Client: The target is a bacterial protein with a THAP4-like heme-binding beta-barrel domain. Its sequence is: MPAVFRASAPVADAGPDLGPLLELPGTWVGNGFNLISRPDQHDNKPFFLELNATRETLSFTEIGAPIPNRGSGQDDIFFLGVHYLQRISDAVTNGALHLEPGMWLNIPATTDPAAPASVARLATIPHGDALLAQGSSLTVAGPPEIAPVDSTPTFSAGPNTGQKVTGAYLDPFTTTPLPPGIPDGAIANPNVVLTEAISQQKILETTVLIISTATQVGGTAGGIQNIPFVVQNANATSMSAIFWIEKVQSADGTGTFMQLQYTQQVTLDFLGIAWPHIQVATLVKQ

The starting design is a 65-residue minibinder: DNLDGFSPMNKWLIRSSGHVLKLAIAAGNTEGAARFTEQVEYFKGREFADKVIANANRYLAEDAQ

Where does it sit?

Consultant: On target strands that mix hydrophobic residues, such as Leu138 and Ile242, with serines, and on neighboring loops, including the one carrying Glu145. The binder mainly uses its first two helices. Every structure and outcome here reflects a computer prediction of the interface, with no measurement behind it.

Client: What happens with Trp12 to Tyr and Ser16 to Ile, in the binder's first helix?

Consultant: Trp12 lies against target residues including Val149, Ile242 and Thr263 and hydrogen-bonds to the Ala147 backbone, while Ser16 grazes Ala147, Ile210 and Ile242. Predicted binding is sharply reduced, and no reliable pose emerges. A smaller ring may leave a gap, or isoleucine may crowd the interface. The starting design remains the parent, the best so far and the basis for further edits.

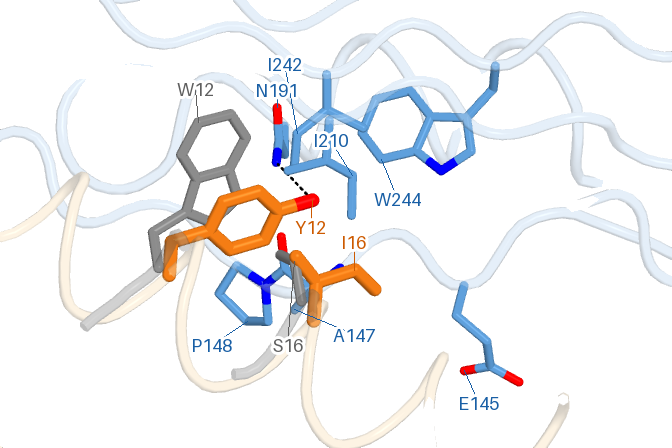
Trp12 to Tyr and Ser16 to Ile near target Ala147, Ile210 and Ile242, with old side chains gray, new ones orange and target residues blue. Here and below, any dashes link polar atoms that lie close in one sampled model; the text counts only contacts that most of the models share.

Client: And Arg35 to Glu with Tyr42 to Phe, in the second helix?

Consultant: Arg35 touches target Ser136 and hydrogen-bonds to the Ser137 backbone. Tyr42 lies along the target's Ala214 to Gln216 loop, bonding to the Ala214 backbone. The pair is predicted to diminish binding. Glu35 makes little contact, and Phe42 keeps the packing without the bond. Losing these polar contacts may be the cost, so the parent stays.

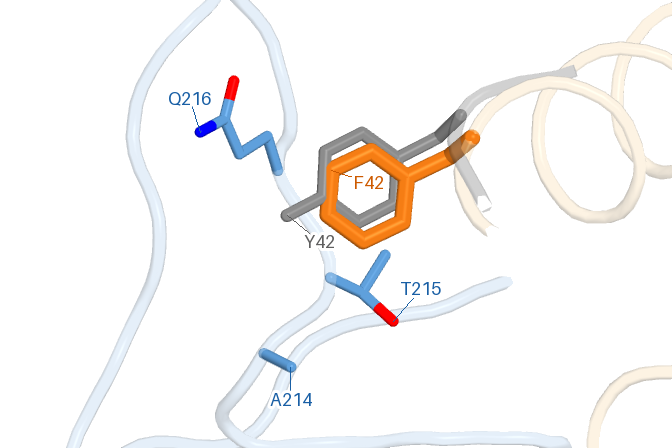
Tyr42 to Phe beside target Ala214, Thr215 and Gln216.

Client: What about Met9 to Glu and Leu23 to Lys, in the first helix?

Consultant: Met9 rests on target Ser240, Gln265 and Val266, and Leu23 on Val140. Predicted binding is improved, and this variant becomes the parent. Glu9 hydrogen-bonds to target Ser238 and Ser240. Lys23 still meets Val140, adds Glu145, and bonds to the backbone of Ala141 and Pro143. Giving hydroxyls an acceptor and carbonyls a donor plausibly outweighs the loss of binder Trp12's hydrogen bond, though neither edit can claim the gain alone.

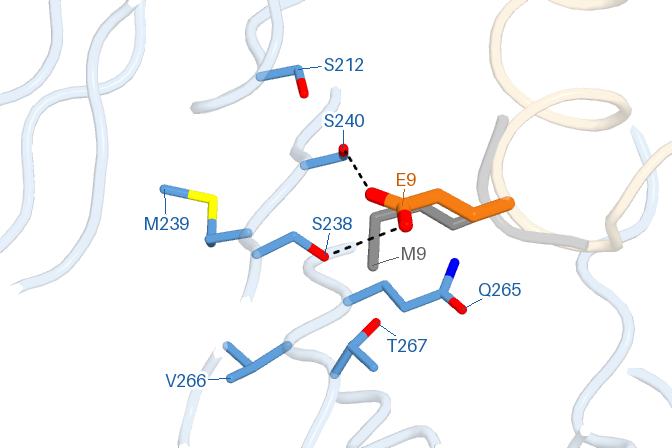
Met9 to Glu near target Ser238, Ser240 and Gln265.

Client: How does the binder fare with Val20 to Arg and Phe36 to Leu?

Consultant: From neighboring helices, both touch target Leu138; Val20 also meets Val208, and Phe36 meets Ser136 and Ser137. These edits are expected to reduce affinity greatly and are dropped. The variant has no dependable placement, perhaps because a long, charged arginine cannot fit this hydrophobic patch.

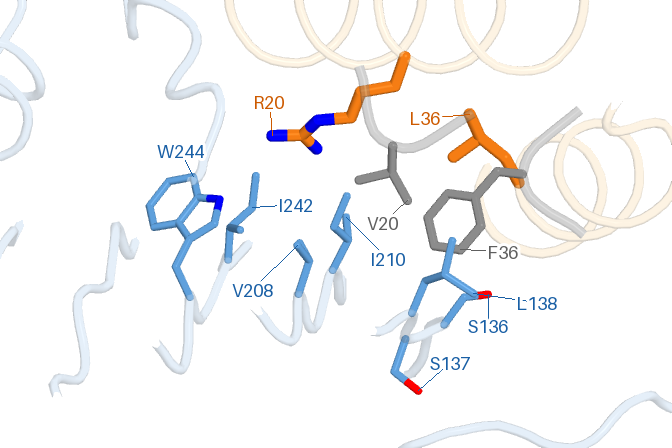
Val20 to Arg and Phe36 to Leu, overlaid on the parent's pose, near target Leu138 and Val208.

Client: Suppose the first helix takes Lys22 to Arg and Lys23 to Met?

Consultant: Lys22 has no lasting target contact, while Lys23 bonds to the target loop at Ala141 and Pro143. Predicted binding is reduced, so both lysines stay. Arg22 gains a salt bridge to target Glu145, but Met23 keeps only the Val140 contact. The bridge apparently cannot replace the backbone bonds.

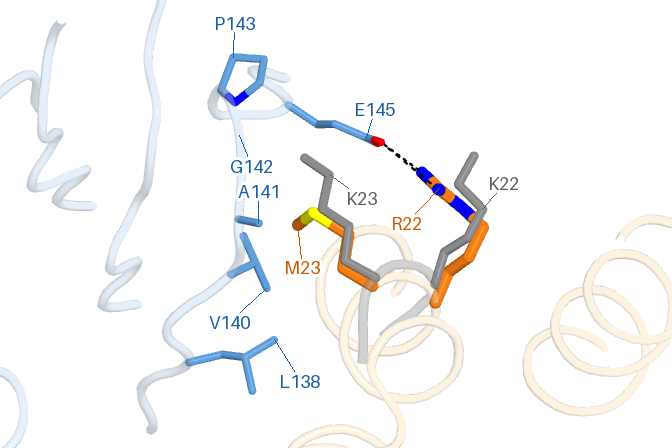
Lys22 to Arg and Lys23 to Met near target Val140, Pro143 and Glu145.

Client: What of Arg35 to Phe, with Arg46 to Val in the third helix?

Consultant: In this parent, Arg35 touches target Pro116 and Ser136, and Arg46 touches Ala214. The variant is predicted to diminish binding and is set aside. Phe35 keeps that position's contacts and adds target Gly135, but Val46 loses touch with the target. Either that loss or a ring poorly suited to a partly polar surface could be responsible.

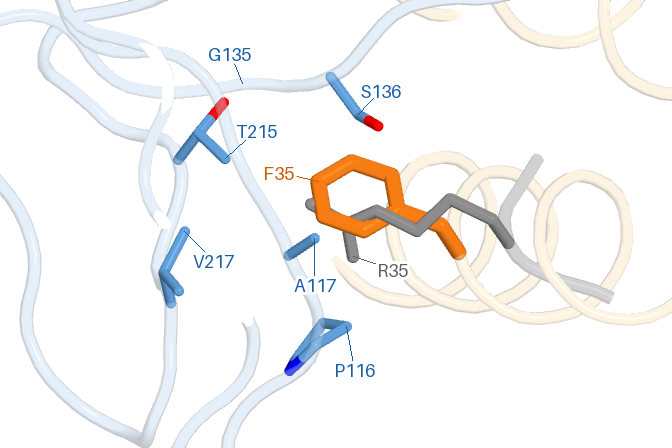
Arg35 to Phe beside target Pro116, Gly135 and Ser136.

Client: And Pro8 to Glu with Ser16 to Leu?

Consultant: Pro8, early in the first helix, sits against target Asp150 and Thr154, and Ser16 just brushes the target. Predicted binding is greatly reduced, with no trustworthy pose, so the parent stands. Glutamate may be repelled by Asp150. Both bulky replacements for binder Ser16 also accompany a lost pose, suggesting limited room, although neither appears alone.

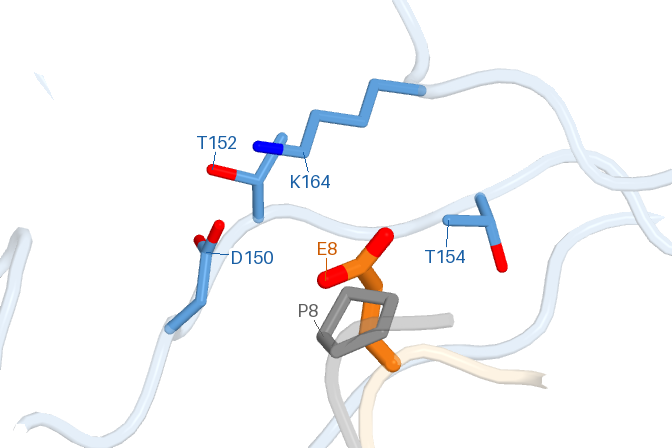
Pro8 to Glu near target Asp150 and Thr154.

Client: How about Lys23 to Ile, plus Asn29 to Asp in the binder's loop?

Consultant: Lys23 holds the target backbone at Ala141 and Pro143, and Asn29 skims Leu138. This combination is expected to reduce affinity sharply and is not kept. Ile23 contacts target Val140 and Glu145, but its side chain cannot hydrogen-bond; Asp29 remains marginal. The lost bonds and a more negative binder facing Glu145 may both hurt, though the contacts don't fully explain so large a drop.

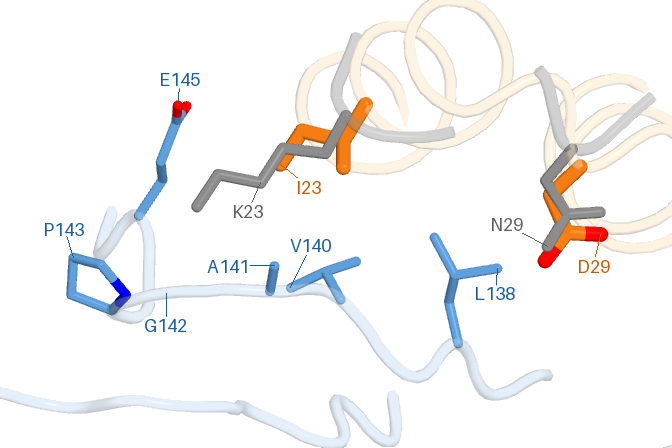
Lys23 to Ile and Asn29 to Asp near target Leu138, Val140 and Glu145.

Client: What do His19 to Lys and Lys23 to Leu do?

Consultant: His19, in the first helix, touches target Glu145 and Ala147 and bonds to the Glu145 backbone; Lys23 bonds to the same loop. Predicted binding is reduced, leaving the parent in place. Lys19 forms a salt bridge with Glu145, while Leu23 offers only packing. Again, a new charge pair seems not to compensate for the missing backbone bonds.

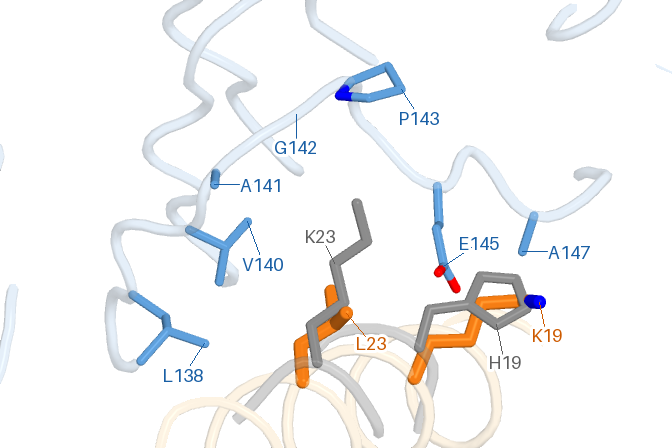
His19 to Lys and Lys23 to Leu near target Val140, Glu145 and Ala147.

Client: And Arg35 to Trp with Ala54 to Thr?

Consultant: Arg35 lies on target Pro116 and Ser136, and Ala54, in the third helix, on Thr161. Together the edits are predicted to diminish binding severely, and neither is retained. Trp35 reaches further, to target Gly135, Val217 and Thr220, but Thr54 makes no steady contact, and binder Gln39 and Tyr42 lose their hydrogen bonds. The large ring may gain its contacts by displacing the second helix.

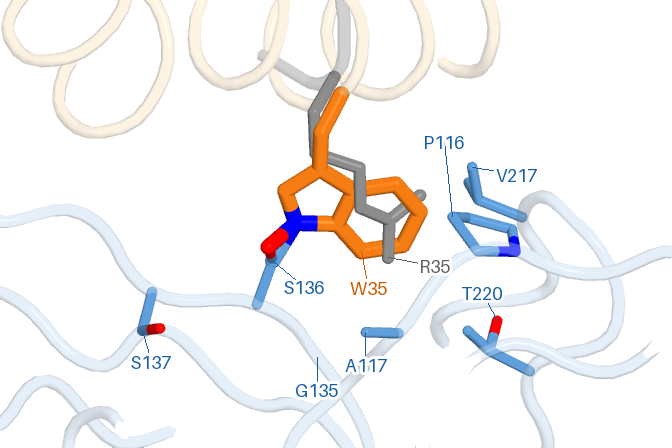
Arg35 to Trp among target Pro116, Ser136, Val217 and Thr220.

Client: What if the second helix takes Tyr42 to Thr and Phe43 to Ile?

Consultant: Tyr42 lies along the target's Ala214 loop and bonds to its backbone, while Phe43 only grazes it. Predicted binding is essentially unchanged, and the parent stays. Thr42 keeps just target Gln216, Ile43 has no stable contact, and binder Gln39 gains a bond to the target's Ser136 backbone. The aromatic rings seem dispensable in this pose.

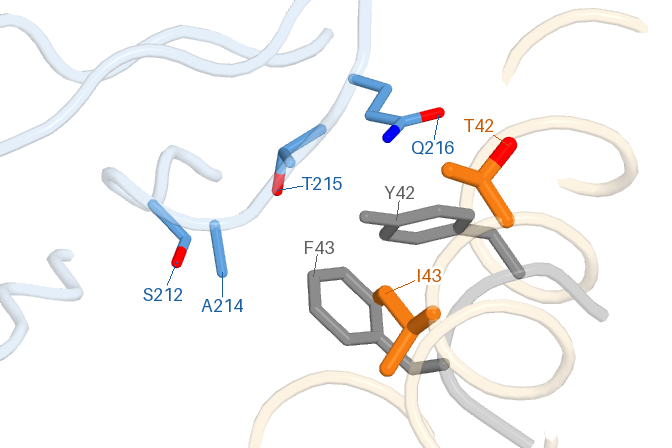
Tyr42 to Thr and Phe43 to Ile near target Ala214, Thr215 and Gln216.

Client: And Gln39 to Ile with Tyr42 to Phe, on that same helix?

Consultant: Gln39 hydrogen-bonds to target Ser136, and Tyr42 to the Ala214 backbone. Expected affinity stays about level, so neither edit is adopted. Both bonds disappear, though Phe42 preserves the loop packing. Perhaps these bonds offer little over bonding to water. That also makes Arg35 to Glu the likelier culprit in the earlier Phe42 variant, albeit on a different parent.

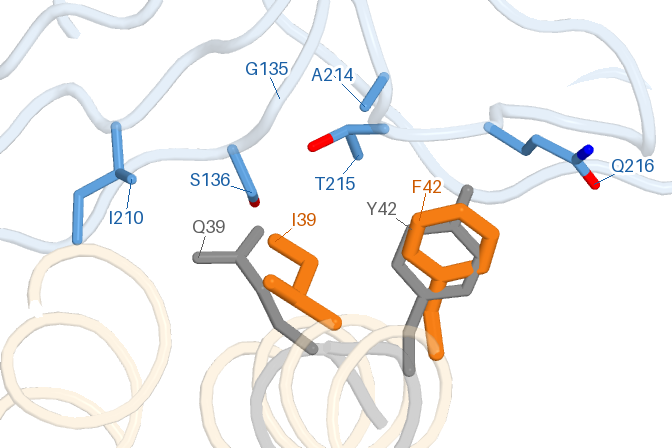
Gln39 to Ile and Tyr42 to Phe near target Ser136, Ala214 and Thr215.

Client: What about His19 to Tyr and Arg58 to Leu?

Consultant: His19 contacts target Glu145 and Ala147, and Arg58, in the third helix, leans on Pro159. There is no appreciable change in predicted binding, and the parent is kept. Tyr19 retains the packing without the backbone bond, and Leu58 hardly reaches Pro159. Another ring apparently serves about as well at binder position 19.

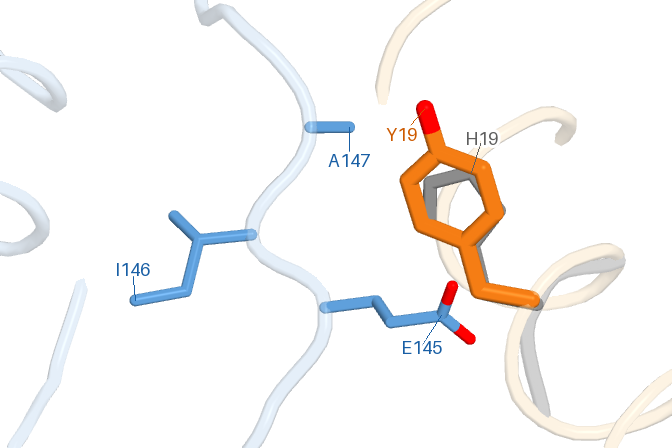
His19 to Tyr beside target Glu145, Ile146 and Ala147.

Client: How do Glu9 to Gln and Lys23 to Gln fare?

Consultant: Glu9 bonds to target Ser238 and Ser240, and Lys23 to the Ala141 and Pro143 backbone. The edits are expected to reduce affinity, so the charged residues stay. Gln9 still touches target Gln265, and Gln23 touches Val140 and Glu145, but those hydrogen bonds vanish. Polarity alone seems insufficient; charge or reach probably matters at one or both positions.

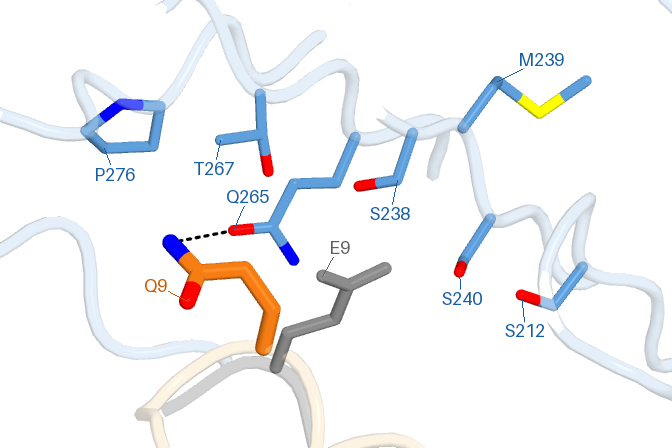
Glu9 to Gln near target Ser238, Ser240 and Gln265.

Client: And Ser17 to Gly with Phe36 to Val?

Consultant: Ser17, in the first helix, lightly touches target Ile210, while Phe36 covers Ser136, Ser137 and Leu138. This variant is predicted to boost binding greatly and becomes the parent. Gly17 still only brushes Ile210, and Val36 keeps just Leu138. Elsewhere, binder Glu9 adds a bond to the target's Ser240 backbone, and target Glu145 gains a hydrogen bond from His19 and a salt bridge from Lys22, while binder Tyr42 leaves Ala214. Smaller side chains may let the helices settle differently, though the two edits' shares are unknown.

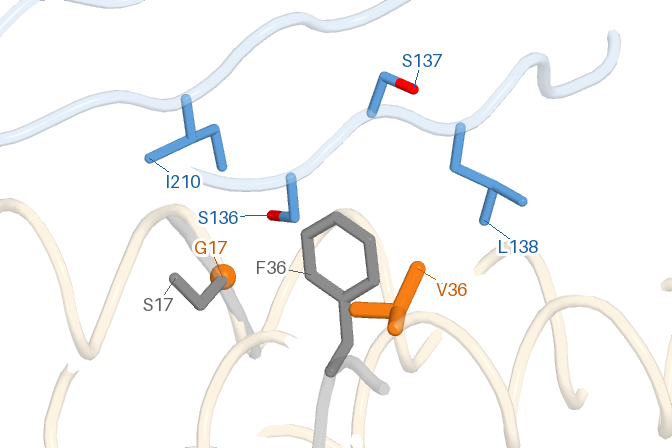
Ser17 to Gly and Phe36 to Val near target Ser136, Leu138 and Ile210.

Client: Which design comes out best overall?

Consultant: The one carrying Met9 to Glu, Ser17 to Gly, Leu23 to Lys and Phe36 to Val. Its predicted binding is much improved over the start, and its interface is modelled with confidence: DNLDGFSPENKWLIRSGGHVLKKAIAAGNTEGAARVTEQVEYFKGREFADKVIANANRYLAEDAQ

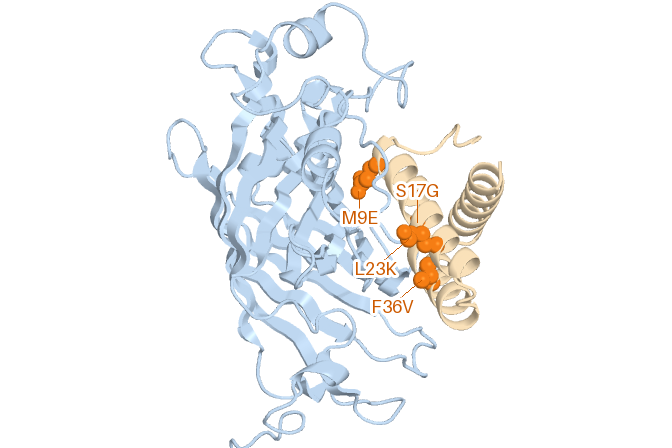
The final complex, with the target pale blue, the binder pale orange and side chains that differ from the start as orange spheres.

Client: So what does this target want from a binder?

Consultant: The predictions favor a first helix with a hydrophobic middle and charged anchors on either side. Binder Trp12 lies against target Val149, Ile242 and Thr263, while compact Val20, joined by the second helix's Val36, covers Leu138. Binder Glu9 accepts hydrogen bonds from target Ser238 and Ser240, and Lys23 donates them to the Ala141 and Pro143 backbone, with His19 and Lys22 engaging target Glu145. Small residues at binder positions 17 and 36 are favored as a pair. Positions 19, 39, 42 and 43 tolerate some change in the preceding parent, though the second helix makes different contacts in the final design.

Since edits come in pairs, blame is inferred. Still, the predictions argue against bulk at binder position 16, arginine at 20, replacing Lys23 with a neutral residue, and trading Arg35 for an acid or an aromatic ring. Shrinking Trp12 or placing an acid near target Asp150 also looks risky. They favor keeping the anchors' hydrogen bonds over trading them for extra packing or a salt bridge.